# Substitutions in a minibinder against a ribosomal subunit interface protein

A phenylalanine stands out on the helical face of this ribosomal subunit interface protein, its ring offering a nonpolar surface among many charged side chains. That face was the target for an 80-residue minibinder. All structures here were computed, and each statement about binding is a prediction from those models, not a measurement.

Target sequence: MDVKIQTVHFESDEKLIEFVRKKLDKLNTFHDRITKVDVFLKLDNVVHTLKDKIVELRVHVPKRDFFVKASSKSFEESFDNAYLSLINQLKRQKEKQAA

Starting binder: SDEQAAFLRFLLDEVADIMEARIPELEGASNEEIQEFIDRYRGQQEQMIAGADPEENRPILESAQRRFDRTVARLRALMN

In the starting model, the binder's first helix made most of the contacts. Its Phe7 and Phe10 lay against target Phe30, its Leu11 against target Ile87, and its Ile18 against target Asp80 and Leu84. Binder Glu14 and Asp17 formed salt bridges with target Lys26, while the second helix approached target Leu84 and Asn88. Each step made a single substitution in the current lead, meaning the best design so far, and was judged against it.

1. Tyr41→Pro likely left complex formation unaffected. The tyrosine, in the binder's second helix, had only grazed target Asn81 and Leu84, and proline made no lasting contact. Elsewhere, binder Arg22 gained a salt bridge to target Glu77, while the backbone of binder Ala50 lost a hydrogen bond to target Lys91. Proline often disturbs a helix, but no net cost appeared. The starting design remained the current lead.

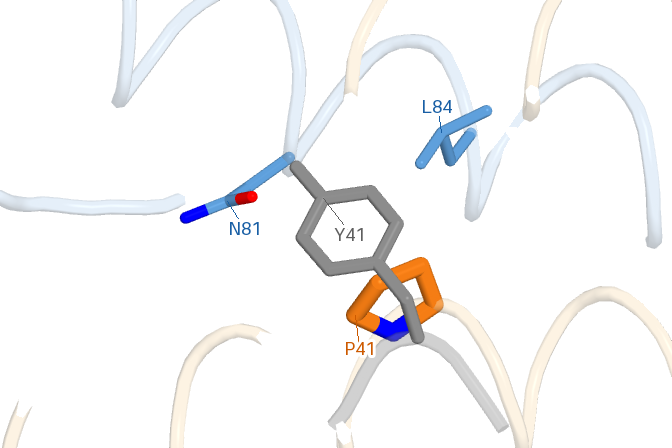
Tyr41→Pro, with the old side chain in gray, the new one in orange, and target Asn81 and Leu84 in blue. Each close-up shows one of several predicted models, with close polar atoms joined by dashes; the text goes by what most predictions agree on, which may be fewer bonds.

2. What Gln4→Glu produced was essentially unaltered predicted binding. Near the start of the first helix, both side chains merely brushed target Ala98. A methyl group offers a carboxylate no partner, which may explain why the added charge mattered so little. The substitution was not kept.

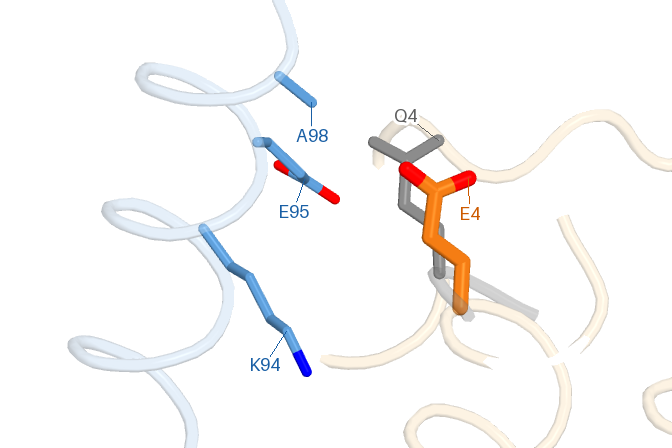
Gln4→Glu, shown with target Lys94, Glu95 and Ala98.

3. Compared with the current lead, Arg22→His was predicted to be equivalent. This first-helix arginine had formed a salt bridge with target Asp80 and a hydrogen bond to the backbone of target Glu76. Histidine preserved the contact with target Glu77 and hydrogen-bonded to Asp80, so a shorter donor apparently served this acidic patch about as well. Arginine stayed.

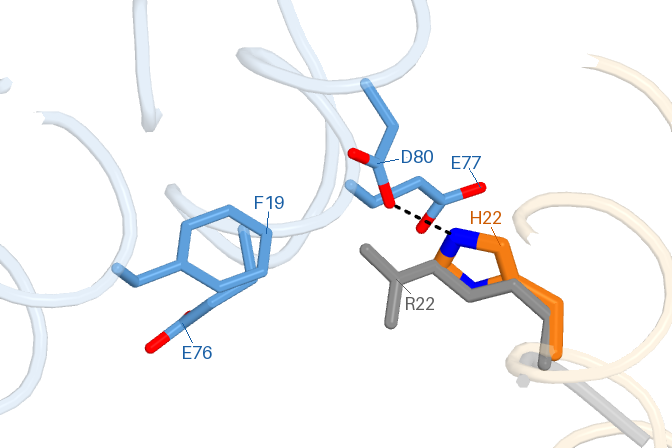
Arg22→His beside target Phe19, Glu76, Glu77 and Asp80.

4. As a result of Ala5→Glu, predicted affinity was neither gained nor lost. Neither residue made sustained contact with the target from this first-helix position, so the new charge presumably had little to act on. The current lead was unchanged.

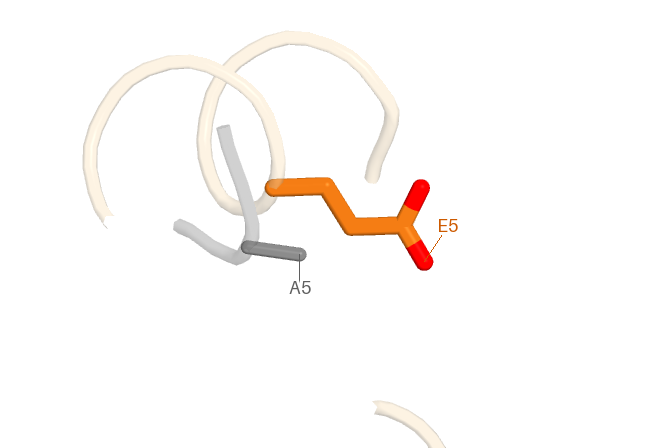
Ala5→Glu, with no target residue near enough to be drawn.

5. Gln44→Phe likely favored complex formation. Glutamine, in the second helix, had rested against target Leu84, and phenylalanine kept that contact while also reaching target Asn81. One reading is that a polar amide was a poor neighbor for the leucine and a nonpolar ring suited it better. The Phe44 variant became the current lead.

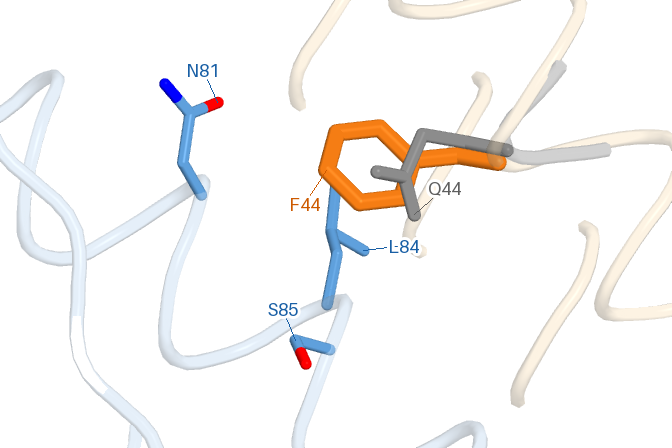
Gln44→Phe, shown with target Asn81, Leu84 and Ser85.

6. Met48→Glu produced much the same modeled binding. Methionine had stretched from the second helix across target Leu84, Ile87 and Asn88, whereas glutamate met only Asn88. Binder Phe10 and Glu14 picked up contact with target Ile87, perhaps offsetting the losses. Methionine was retained.

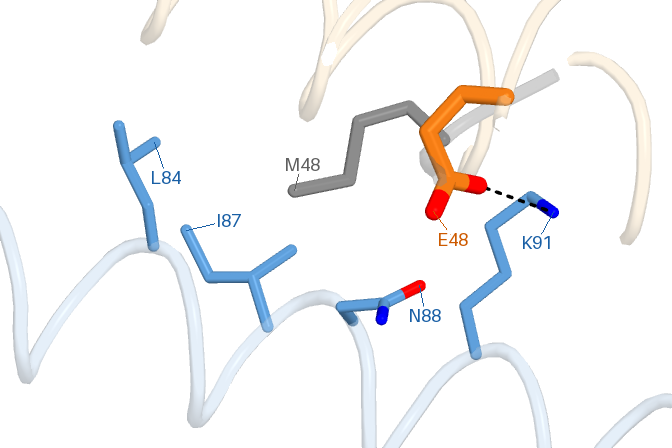
Met48→Glu near target Leu84, Ile87, Asn88 and Lys91.

7. Against the current lead, Ile18→Met was predicted to be worse. Isoleucine, in the first helix, had nestled against target Asp80, Tyr83 and Leu84. Methionine kept these neighbors and added target Lys23, and new salt bridges appeared elsewhere, so the contacts alone do not explain the decline. A flexible chain may cost more to hold in place than a compact, branched one. The substitution was dropped.

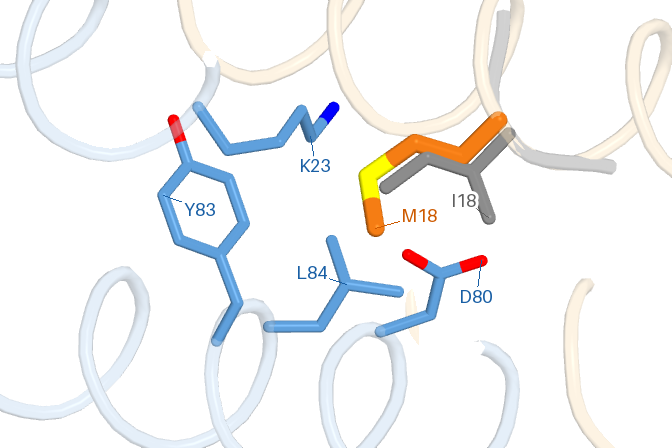
Ile18→Met among target Lys23, Asp80, Tyr83 and Leu84.

8. As a result of Phe44→Gly, predicted affinity was gained. The ring's contacts with target Asn81 and Leu84 vanished, and binder Tyr41 and Met48 also lost contacts. In the first helix, however, binder Glu3, Gln4 and Leu8 now reached target Lys94, Glu95 and Lys91, respectively. Removing the side chain may have let the binder settle differently, a benefit that outweighed whatever the ring had supplied. Gly44 was carried forward.

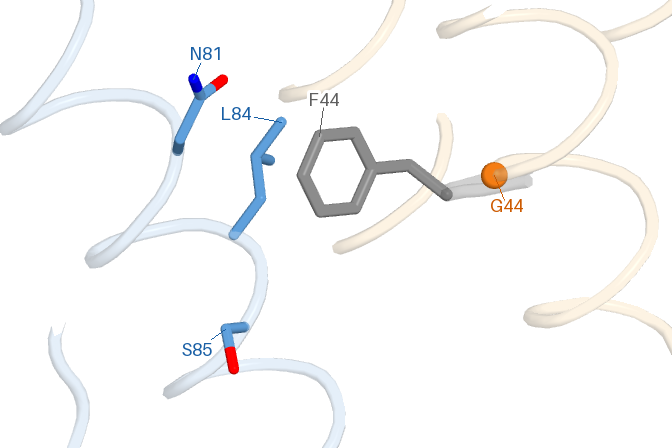
Phe44→Gly, shown with target Asn81, Leu84 and Ser85.

9. Ile18→Ala likely disfavored complex formation. Alanine still touched target Asp80 but fell short of target Leu84, and binder Glu3 and Gln4 lost their contacts with target Lys94 and Glu95. A methyl group was probably too small to cover the nonpolar surface that isoleucine had covered. The current lead kept Ile18.

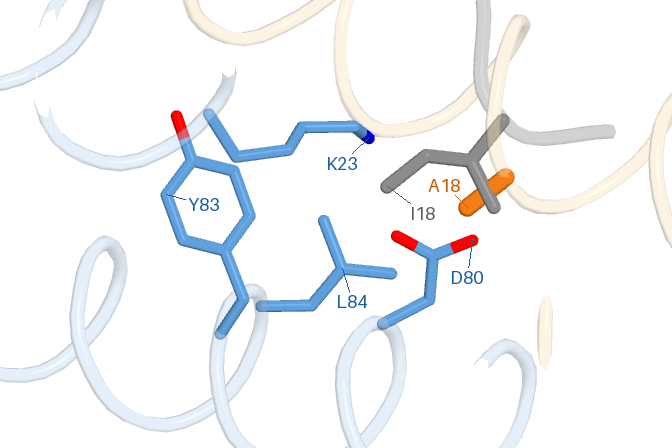
Ile18→Ala beside target Lys23, Asp80, Tyr83 and Leu84.

10. What Met19→His produced was no clear change in predicted binding. Methionine at this first-helix position had no persistent target partner, and histidine only skimmed target Leu84. Binder Met48 regained contact with target Ile87 and Asn88 while the start of the first helix lost contacts, an exchange that seemed to balance. Histidine was not adopted.

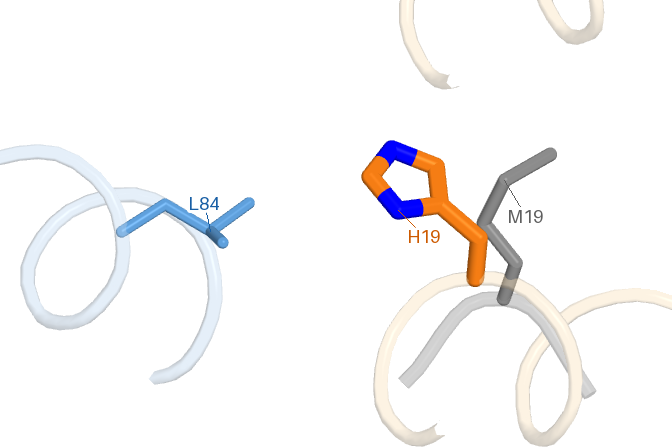
Met19→His, shown with target Leu84.

11. Set beside the current lead, Ile18→Tyr was predicted to be far worse. Tyrosine maintained contact with target Asp80 and Leu84 and even hydrogen-bonded to target Asn81. Yet binder Gln4, Leu8 and Leu11 lost touch with target Glu95, Lys91 and Asn88, respectively. The bulky ring may have levered the helix out of position, at a price that a local hydrogen bond could not repay. Isoleucine stayed.

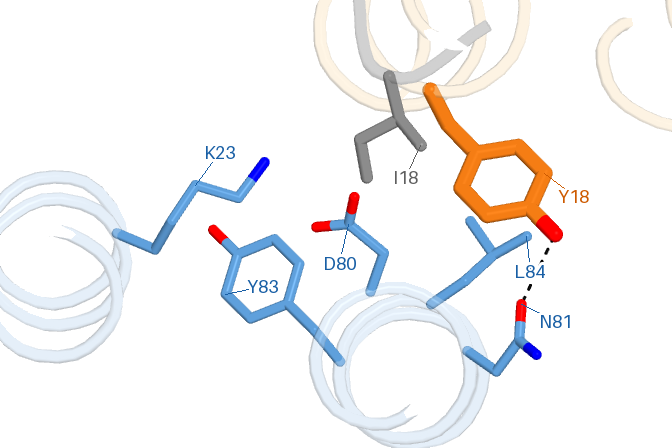
Ile18→Tyr among target Lys23, Asp80, Asn81, Tyr83 and Leu84.

12. With Phe37→Gln, computed affinity neither rose nor fell. The second-helix phenylalanine had made no lasting target contact, and glutamine came just within reach of target Glu77. Binder Arg22 and Gln47 gained hydrogen bonds while contacts near the start of the first helix slipped away, with no evident net benefit. The current lead stood.

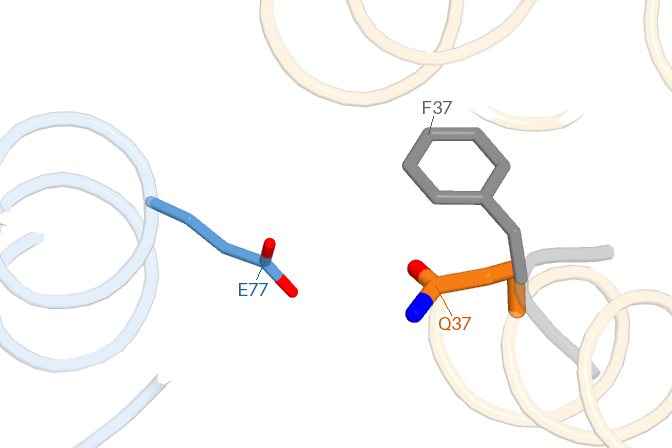
Phe37→Gln, shown with target Glu77.

13. Gln47→Trp likely disfavored complex formation, and by a large margin. Glutamine had lightly touched target Arg92 from the second helix, whereas tryptophan lay against target Asn88. Meanwhile, binder Glu33 lost its salt bridge to target Lys73, binder Arg22 its hydrogen bond to the target Glu76 backbone, and binder Glu3 its contact with target Lys94. Such scattered losses suggest that accommodating the indole shifted the whole binder. The substitution was discarded.

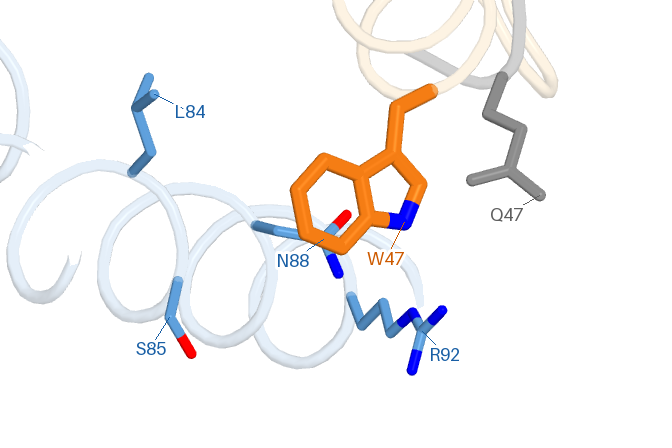
Gln47→Trp, with the old binder laid onto the new pose near target Leu84, Ser85, Asn88 and Arg92.

14. Gln4→Glu, now tried with Gly44 present, produced essentially unaltered modeled binding. Both side chains rested against target Glu95, and elsewhere binder Tyr41 lost a hydrogen bond to target Asn81. Neighboring carboxylates can repel, but water may have screened them at this edge of the interface. Glutamine was retained.

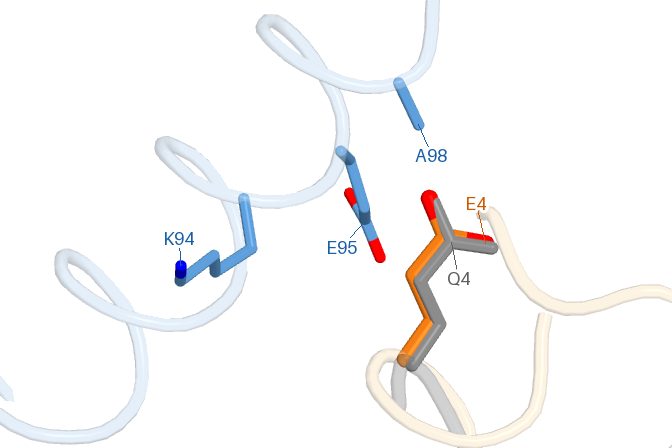
Gln4→Glu beside target Lys94, Glu95 and Ala98.

15. Relative to the current lead, Ala6→Leu was predicted to be equivalent. Alanine in the first helix had touched target Phe30, but leucine, although larger, held no stable contact. Binder Phe7 gained contact with target Ile87, and binder Glu3 lost target Lys94. Extra nonpolar surface presumably helps little unless it actually meets the target. Alanine stayed.

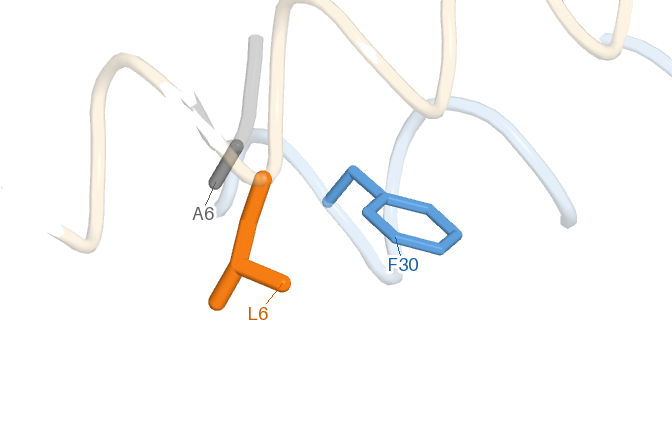
Ala6→Leu, shown with target Phe30.

16. As a result of Ile18→Arg, a great deal of predicted affinity was lost. Isoleucine had sat against target Asp80 and Leu84, but the arginine variant could not be placed reliably on the target, so its contacts are unknown. Despite the nearby aspartate, a long, charged side chain probably fitted poorly in a space suited to a compact, nonpolar one. The current lead was unchanged.

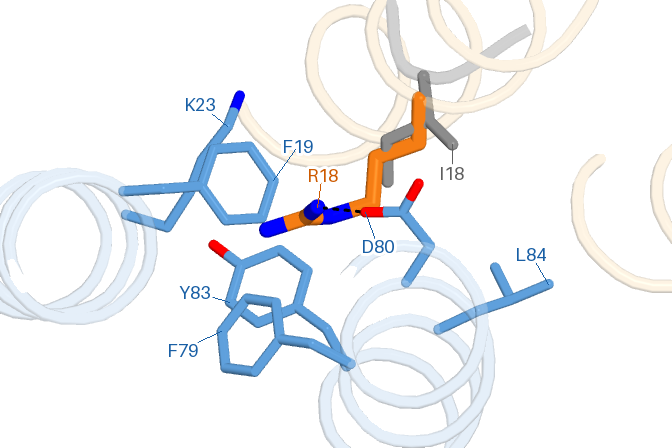
Ile18→Arg, shown with target Phe19, Lys23, Phe79, Asp80, Tyr83 and Leu84.

17. Phe7→Asp likely favored complex formation. The first-helix ring had contacted target Phe30, His31, Leu90, Lys91 and Lys94. Aspartate gave up His31 and Leu90, remained against Phe30 and Lys91, and formed a salt bridge with Lys94. Binder Phe10 also lost contact with target Leu27. Charge pairing appears to have been worth more than broad aromatic contact in this lysine-rich corner. Asp7 joined Gly44 in the current lead.

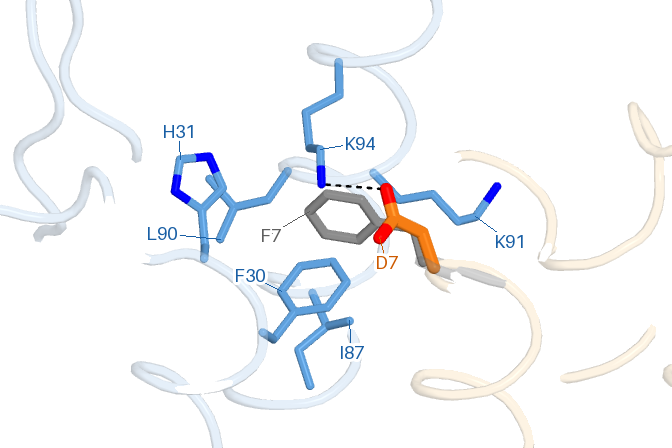
Phe7→Asp among target Phe30, His31, Ile87, Leu90, Lys91 and Lys94.

18. What Gly44→Gln produced was weaker predicted binding. The restored starting residue made only glancing contact with target Asn81 and Leu84, where glycine had made none. Binder Tyr41 and Met48 gained contact with target Leu84, but binder Glu3 lost target Lys94. This partly reversed the changes of step 8, supporting the idea that a side chain here alters how the first helix sits. Glycine was kept.

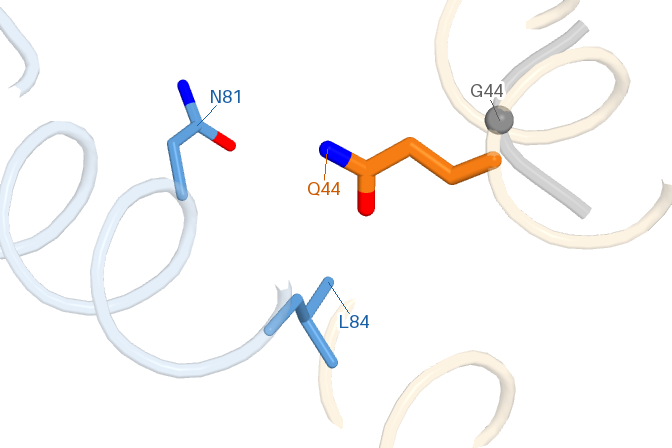
Gly44→Gln beside target Asn81 and Leu84.

19. Met19→His, tried again with Asp7 present, was predicted to match the current lead. Histidine once more brushed target Leu84, where methionine had no regular contact. Binder Phe10 and Leu11 gained contacts with target Lys26 and Phe30, respectively, while binder Glu3, Gln4 and Asp7 lost some of theirs. The shifts apparently canceled, and methionine stayed.

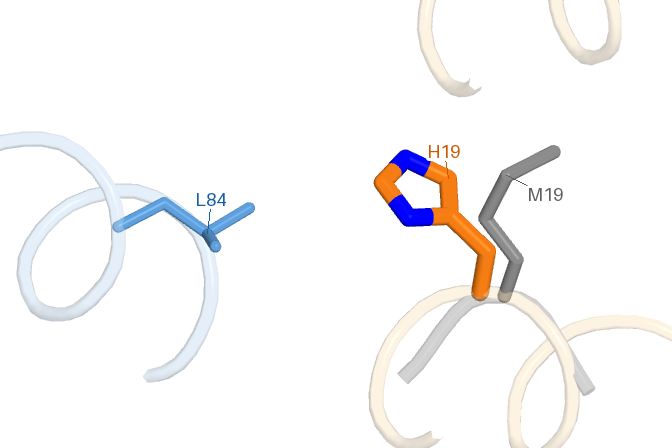
Met19→His near target Leu84.

The best design overall was the one from step 17, which differed from the start by Phe7→Asp and Gln44→Gly. It was predicted to bind far better than the starting binder, and its interface was modeled with confidence.

Final binder: SDEQAADLRFLLDEVADIMEARIPELEGASNEEIQEFIDRYRGGQEQMIAGADPEENRPILESAQRRFDRTVARLRALMN

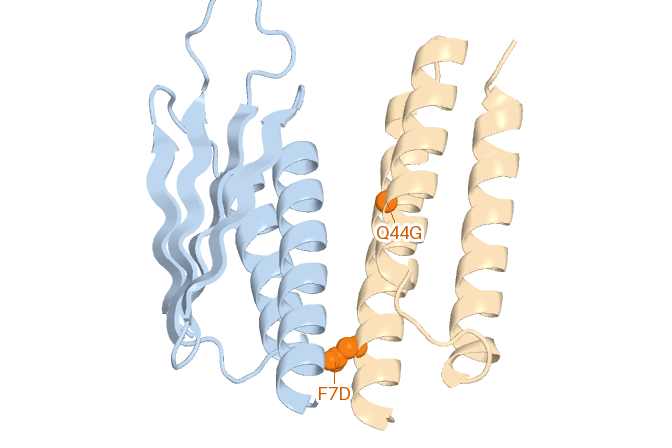
The final complex, with the target in pale blue, the binder in pale orange, and side chains that differ from the start as orange spheres.

The predictions favored a binder whose first helix carried the interface, with nonpolar side chains along its middle. In the final model, binder Phe10 and Leu11 covered target Ile87, Phe10 also met target Phe30, and binder Val15 and Ile18 covered target Leu84. Position 18 was especially selective: isoleucine outperformed methionine and alanine, and far outperformed tyrosine and arginine, suggesting a need for a medium-sized, branched, nonpolar residue.

Around that strip, the models favored complementary charges. Binder Glu3 and Asp7 paired with target Lys94, and binder Glu14 and Asp17 with target Lys26. At the acidic end, binder Arg22 paired with target Asp80, although histidine served about as well. The second helix added salt bridges from Glu33 to target Lys73 and from Arg40 to target Glu77. Of these charged binder positions, only 7 and 22 were varied, so the case for the others rests on modeled contacts.

In the second helix, the predictions preferred glycine at position 44, followed by phenylalanine and then glutamine. The substitutions tried at binder positions 4, 5, 6, 19, 37, 41 and 48 made little difference. The changes to avoid, on these predictions, were replacing Ile18, restoring Gln44 and placing tryptophan at position 47. A new local contact was a poor guide to predicted affinity unless the rest of the interface was examined with it.